A helical minibinder against a Corynebacterium Knr4/Smi1-like protein

We start with a 78-residue minibinder that lays its first helix across the target, a Knr4/Smi1-like domain-containing protein from Corynebacterium, while its second helix reaches an acidic edge.

Target sequence: MINLEDFAGFEDSYAFGKGSRLREIEAGFAEAPAWLPEDFKYLFTQCDRWALVGVEMFSPLPVPYSPDRRALTLNAEFHEDYPGHDDLFAAGEMGDNDYLVLQYVEDAVMCGYFNTEDEEWFGKKFPSLTAWAYACLKANGDPSV

Starting binder sequence: SAEIIRELELALIDHGFYIFFYKAYIKMLKKMYDNGVKSGKATKEELERILTKIANTTVKLNDTIAKYNKVAAELAAQ

A model of the two together, with the target as the first chain:
Amino acid sequence: MINLEDFAGFEDSYAFGKGSRLREIEAGFAEAPAWLPEDFKYLFTQCDRWALVGVEMFSPLPVPYSPDRRALTLNAEFHEDYPGHDDLFAAGEMGDNDYLVLQYVEDAVMCGYFNTEDEEWFGKKFPSLTAWAYACLKANGDPSV
Amino acid sequence: SAEIIRELELALIDHGFYIFFYKAYIKMLKKMYDNGVKSGKATKEELERILTKIANTTVKLNDTIAKYNKVAAELAAQ
Repeated sequence: MINLEDFAGFEDSYAFGKGSRLREIEAGFAEAPAWLPEDFKYLFTQCDRWALVGVEMFSPLPVPYSPDRRALTLNAEFHEDYPGHDDLFAAGEMGDNDYLVLQYVEDAVMCGYFNTEDEEWFGKKFPSLTAWAYACLKANGDPSV
Repeated sequence: SAEIIRELELALIDHGFYIFFYKAYIKMLKKMYDNGVKSGKATKEELERILTKIANTTVKLNDTIAKYNKVAAELAAQ
């Protein structure tokens, strides 16, 4: 579970907004895969937008100025553009069409970077979104590459 | 006018968010490039791809900074 207070002094973390009630967040993810992890959902009880080390996290709910940038809308586009990756959920974007993705594997959810040019993972895989986030904090930057 | 000020403030917040985000991504790409060179494990193609991503993202960063400055100037004129 990610606690955004732990990132308050971290140079490469930027959070905006107060977050929403869990019921509203769950409604925003209603059409998401059943395996979507709780640490990703609970993140949005603490903020409306969050960028961590070159990754913008996709919000379940409309954000100010960019109301169409919602996680399910963006994932529908991702899966239309990159078919054959039904085990992935795009949790956030990086610059130049790279993504932070969640992958359902044997009752676990792995987290890591996905290159849309080759449609392949790059860098290190983490056992959870939480593990990736706190690895960024420990490394004082990106821990994956 | 109050509506205009609010729209400009929201635009400023959004542009500022992307400036932060693009800067952090470029920093990550530069580290990835340096590590690829130092380790000897990265192919020429992989290294060139990283440089291309840095260049493309730098264009986006500069465009976003320009938008930010334009919105900031317009907000100040209100």

Along the first helix, the binder's Phe17, Phe20 and Phe21 rest on the target's strands, and its Asp14 pairs with the target's Arg49. From the second helix, Lys53 and Asn56 meet the target's Asp96. Every structure and outcome here is a computed, presumably reasonable guess, and nothing has been measured. Each candidate makes one change to the best design so far, which we call the parent.

1. We begin with F17K, in the first helix. The binder's Phe17 lies against the target's Tyr14, Arg49, Trp50, Ala51 and Glu56. The variant is predicted to bind worse, so we keep the parent. Lysine forms a salt bridge with Glu56, but gives up much of the ring's packing and brings a positive charge close to Arg49. Both probably cost it.

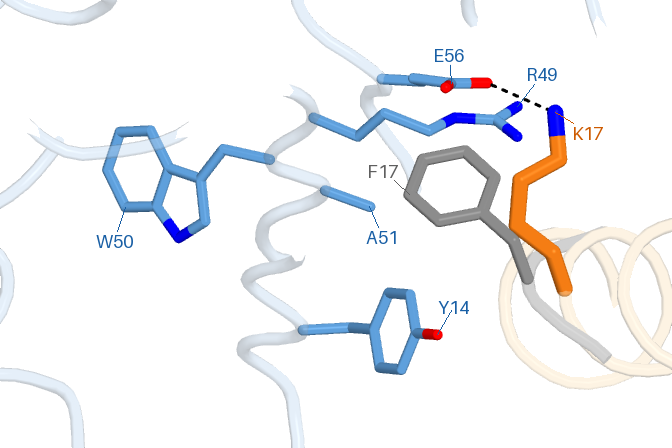
F17K beside the target's Tyr14, Arg49, Trp50 and Glu56, with the old side chain gray, the new one orange and target residues blue. Here and below, any dashes link polar atoms that lie close in one sampled model; the text goes by what most predictions agree on, which may be fewer bonds.

2. Next comes Y25H. The binder's Tyr25 packs against the target's Met94 and Gly95, and hydrogen-bonds to Asp98 and the Gly95 backbone. The predicted hold on the target is essentially unchanged, and the parent stays. Histidine keeps that packing and bonds to Asp96 instead, apparently an even trade.

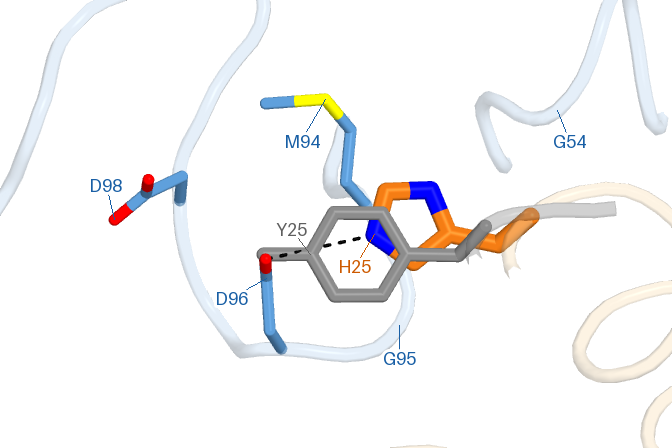
Y25H with the target's Met94, Gly95, Asp96 and Asp98.

3. Y25Q replaces the same tyrosine, with its contacts to the target's Met94, Gly95 and Asp98. If it is introduced, binding is expected to stay about the same, so Tyr25 remains. Glutamine rests on Met94 and bonds to its backbone, which suggests that this position can do without a ring.

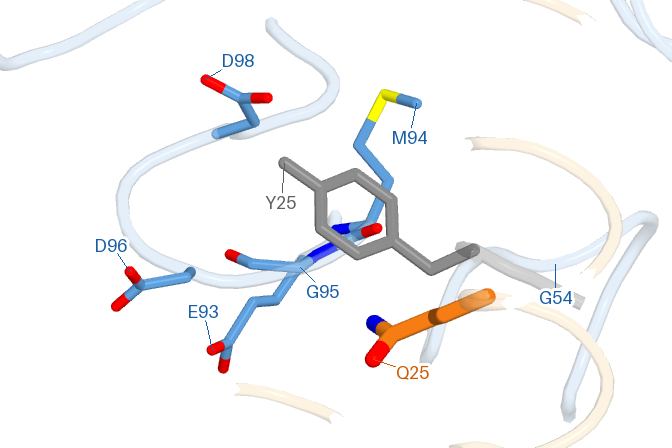
Y25Q with the target's Met94, Gly95 and Asp98.

4. In the second helix, R49N replaces the binder's own Arg49, which forms salt bridges with the target's Glu117 and Asp118. This change leaves predicted affinity much as it is, and we pass it over. Asparagine finds no lasting contact, so those bridges seem to contribute little, perhaps because water competes for them.

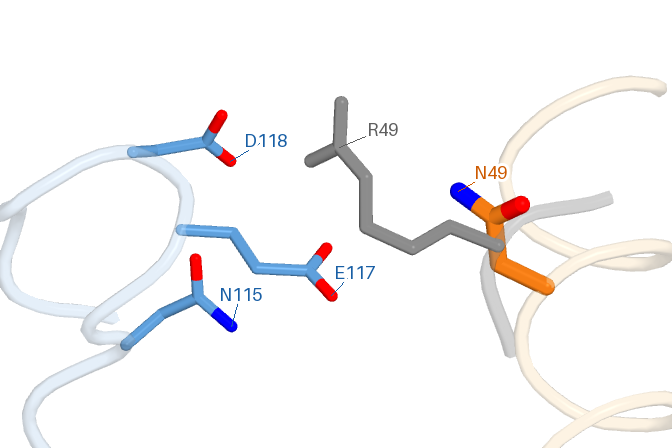
R49N with the target's Glu117 and Asp118.

5. Further along that helix is K60R, where the binder's Lys60 only grazes the target's Asp96. The model suggests higher affinity than before, and this candidate becomes the parent. Arginine makes a salt bridge with Asp96. The charge is the same, so its longer reach and broader tip are the likely explanation.

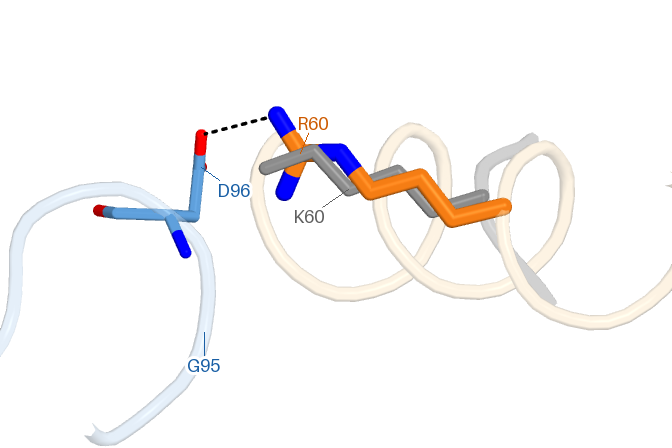
K60R with the target's Gly95 and Asp96.

6. Back in the first helix, we have F21L. The binder's Phe21 sits on the target's Gly54, Val55, Glu56 and Met94. The variant is predicted to bind better, and we carry it forward. Leucine lets go of Met94 but keeps the rest, while the binder's Tyr22 and Ala24 now touch the target's Gly95 and Asp12. A smaller hydrophobic side chain may let the helix settle more comfortably.

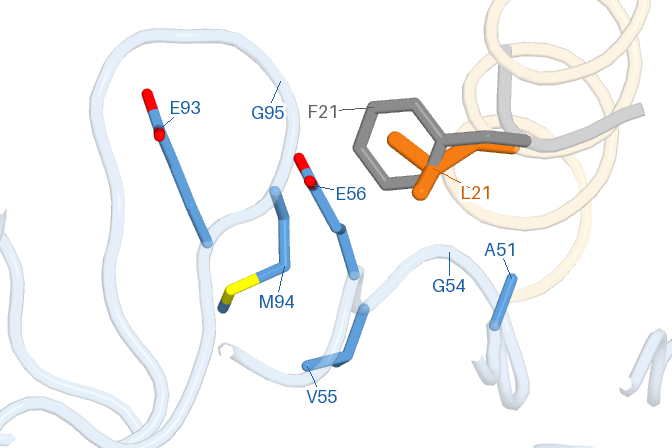
F21L with the target's Gly54, Val55, Glu56 and Met94.

7. M32Y changes a binder methionine that, in this parent, just brushes the target's Tyr113, Asp142 and Ser144. With it, the modelled hold loosens, and Met32 stays. Tyrosine does pack against the target's Phe122, Ser144 and Val145, but contacts shift far along the helix, where the binder's Phe20 loses the target's Glu11. The bulky ring may nudge the whole helix, though the contacts give no clear answer.

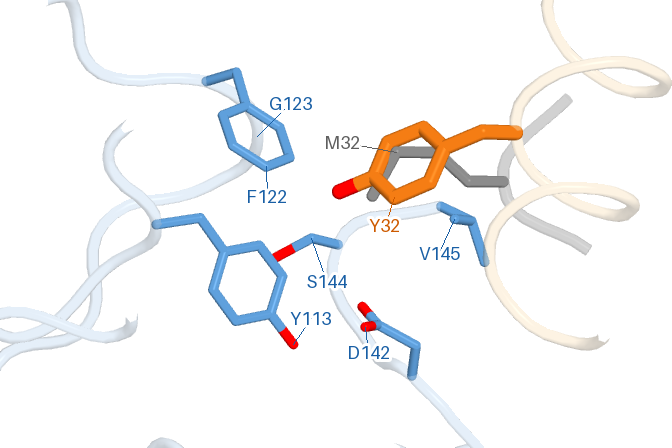
M32Y with the target's Phe122, Ser144 and Val145.

8. Now take D14P. The binder's Asp14 makes a salt bridge with the target's Arg49, packs against Tyr65 and hydrogen-bonds to Ser66. If proline goes in, binding is expected to weaken, so we leave it out. It makes no steady contact, and the binder's Tyr18 also loses its bonds to the target's Arg49 and Glu56. Proline probably both removes a polar anchor and distorts the helix, since it lacks a backbone NH.

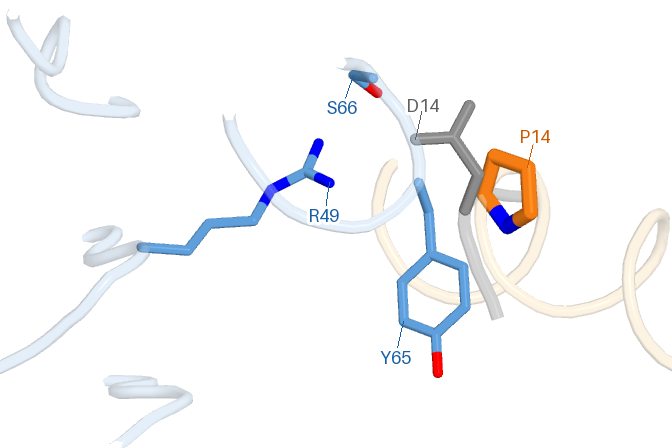
D14P with the target's Arg49, Tyr65 and Ser66.

9. K31N replaces the binder's Lys31, which bonds to the backbone of the target's Asn140 and leans on Asp142. Predicted affinity is left about as it is, and so is the parent. The shorter asparagine still touches Asp142 but drops the backbone bond, which therefore seems dispensable.

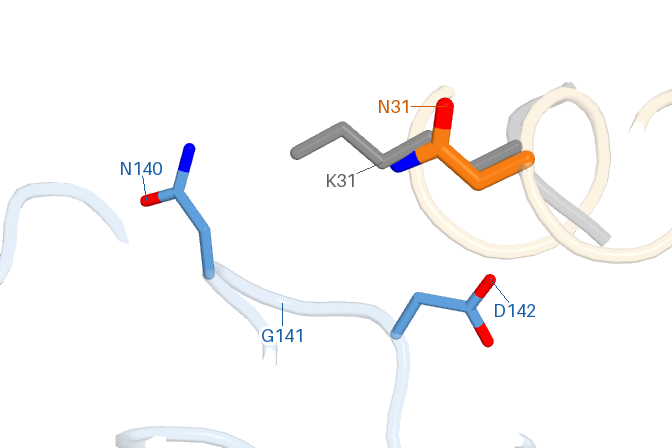
K31N with the target's Asn140 and Asp142.

10. One turn on, we reach N35L. The binder's Asn35 hydrogen-bonds to the target's Asp142 and packs against Val145. The model puts affinity lower than before, and we keep the asparagine. Leucine cannot make that bond and scarcely reaches Val145, so it seems to give up a polar contact for little hydrophobic return.

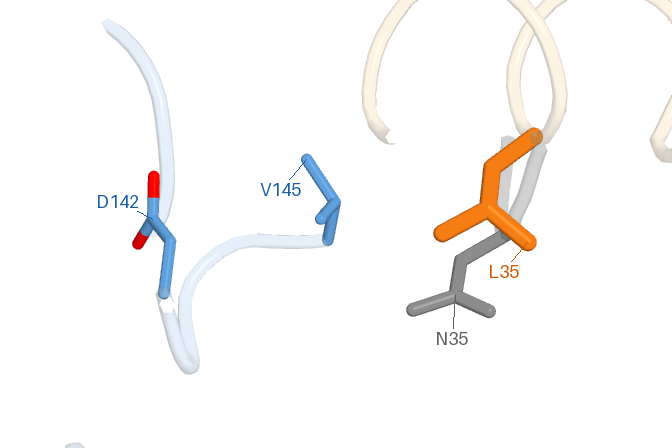
N35L with the target's Asp142 and Val145.

11. D14N returns to the binder aspartate that meets the target's Arg49, Tyr65 and Ser66. This variant is predicted to bind worse and is set aside. Asparagine still touches Tyr65 and hydrogen-bonds to Arg49, but the salt bridge and the Ser66 bond are gone. Because it has nearly the same shape as aspartate, we can infer that the negative charge matters.

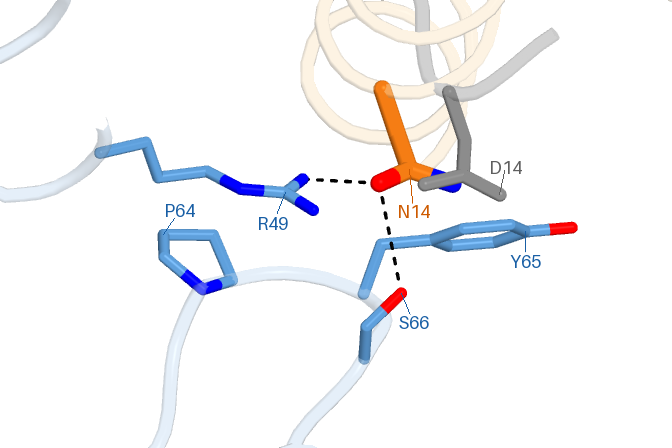
D14N with the target's Arg49, Tyr65 and Ser66.

12. L10I alters the binder's Leu10, which in this parent rests on the target's Tyr65. The computed hold is about the same, so leucine stays. Isoleucine rests on the same ring, and the different branching appears to matter little.

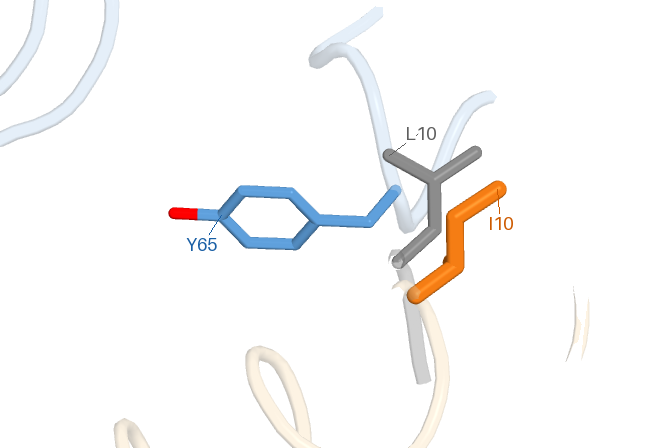
L10I with the target's Tyr65.

13. L10F puts a ring in place of that leucine, against the target's Tyr65. Binding is expected to stay about the same, and the parent stands. Phenylalanine also packs on Tyr65, so this spot seems to accept several hydrophobic shapes without rewarding extra size.

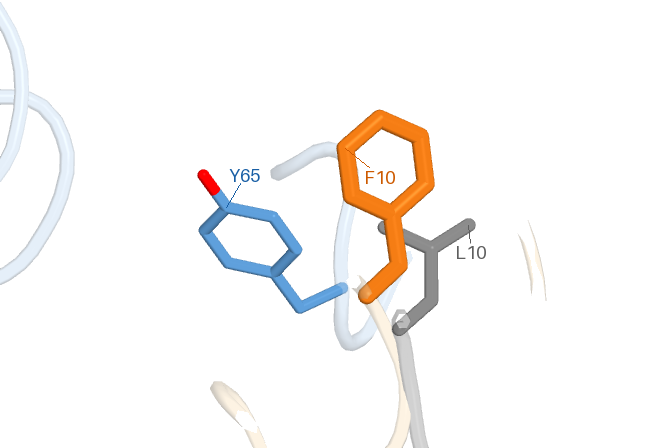
L10F with the target's Tyr65.

14. With Y25R we revisit the binder's Tyr25, currently lying on the target's Met94 and Gly95 and bonded to Asp98. This change improves predicted affinity and gives us a new parent. Arginine packs against Gly54 and Met94, and hydrogen-bonds to the backbones of Gly54, Glu93 and Met94. Its tip is well suited to donating to several carbonyls at once, and its charge probably suits this acidic neighborhood, advantages that histidine and glutamine largely lack.

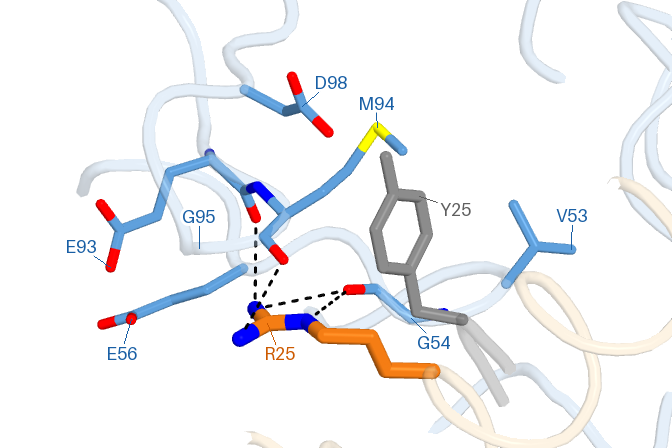
Y25R with the target's Gly54, Glu93, Met94 and Asp98.

15. R25H replaces that arginine, with its bonds to the target's Gly54, Glu93 and Met94 backbones. The model suggests far lower affinity, so Arg25 stays. Histidine keeps the Gly54 and Met94 contacts but misses Glu93, and the binder's Leu21 slips off Gly54. Losing reach and charge may explain the size of the drop. Histidine matched tyrosine in an earlier parent, but here it is being compared with arginine.

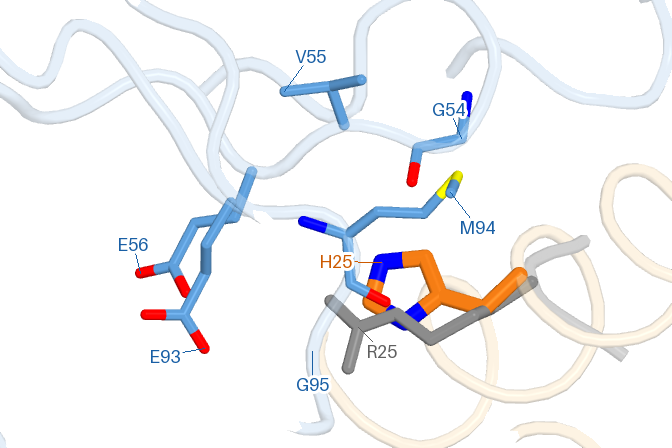
R25H with the target's Gly54, Glu93 and Met94.

16. In the second helix, N56H changes the binder's Asn56, which hydrogen-bonds to the target's Asp96. The variant is predicted to bind about as well, and is not taken up. Histidine keeps the bond and adds some packing on Asp96, to no apparent benefit.

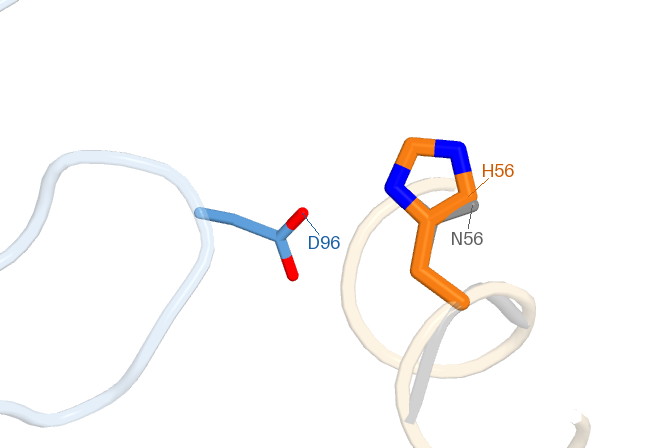
N56H with the target's Asp96.

17. E7Y lies early in the first helix, where the binder's Glu7 hardly reaches the target's Tyr65. The predicted hold is essentially unchanged, and we keep Glu7. The new tyrosine does pack against Tyr65, but a contact at the rim of the interface may be worth little.

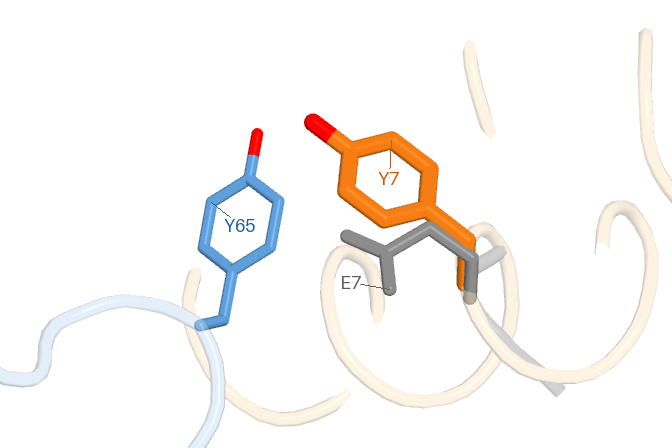
E7Y with the target's Tyr65.

18. N56L replaces the binder's Asn56, the hydrogen-bond partner of the target's Asp96. Binding is expected to stay about the same, and the parent remains. Leucine makes only glancing contact with Asp96, so the bond looks optional, perhaps because the binder's Lys53 and Arg60 already engage that residue.

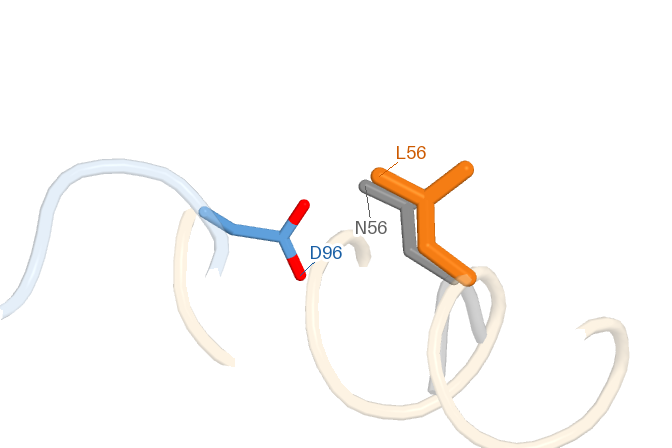
N56L with the target's Asp96.

The best design overall is candidate 14, which carries K60R, F21L and Y25R. It is predicted to bind far better than the starting design, and its interface is modelled with confidence.

Final binder sequence: SAEIIRELELALIDHGFYIFLYKARIKMLKKMYDNGVKSGKATKEELERILTKIANTTVRLNDTIAKYNKVAAELAAQ

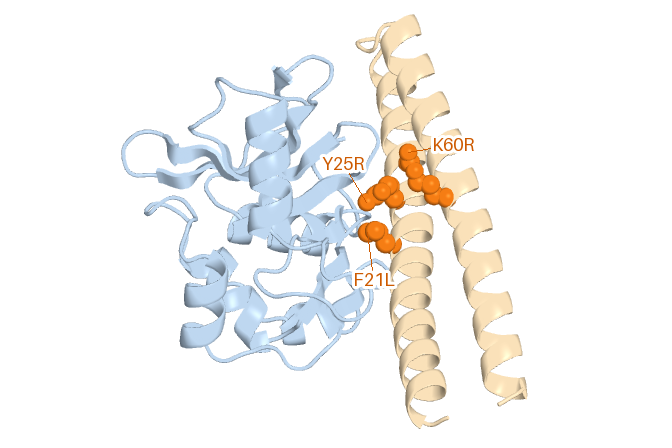
The final complex, with the target pale blue, the binder pale orange and side chains that differ from the start as orange spheres.

So what does this target want? Along the binder's first helix, the predictions favor a negative charge at position 14 facing the target's Arg49, phenylalanine over lysine at 17, and leucine over phenylalanine at 21, against the target's Gly54 to Glu56. At 25 they favor arginine, bonding to the target's backbone at Gly54, Glu93 and Met94. On the second helix, they favor arginine at 60, paired with the target's Asp96. The binder's Tyr18 and Phe20 also sit in the modelled interface, but were never varied.

Binder positions 7, 10, 31, 49 and 56 tolerate the changes tried. The predictions argue against proline or a neutral amide at 14, lysine at 17, giving up arginine for histidine at 25, a bulky tyrosine at 32, and leucine in place of the polar asparagine at 35.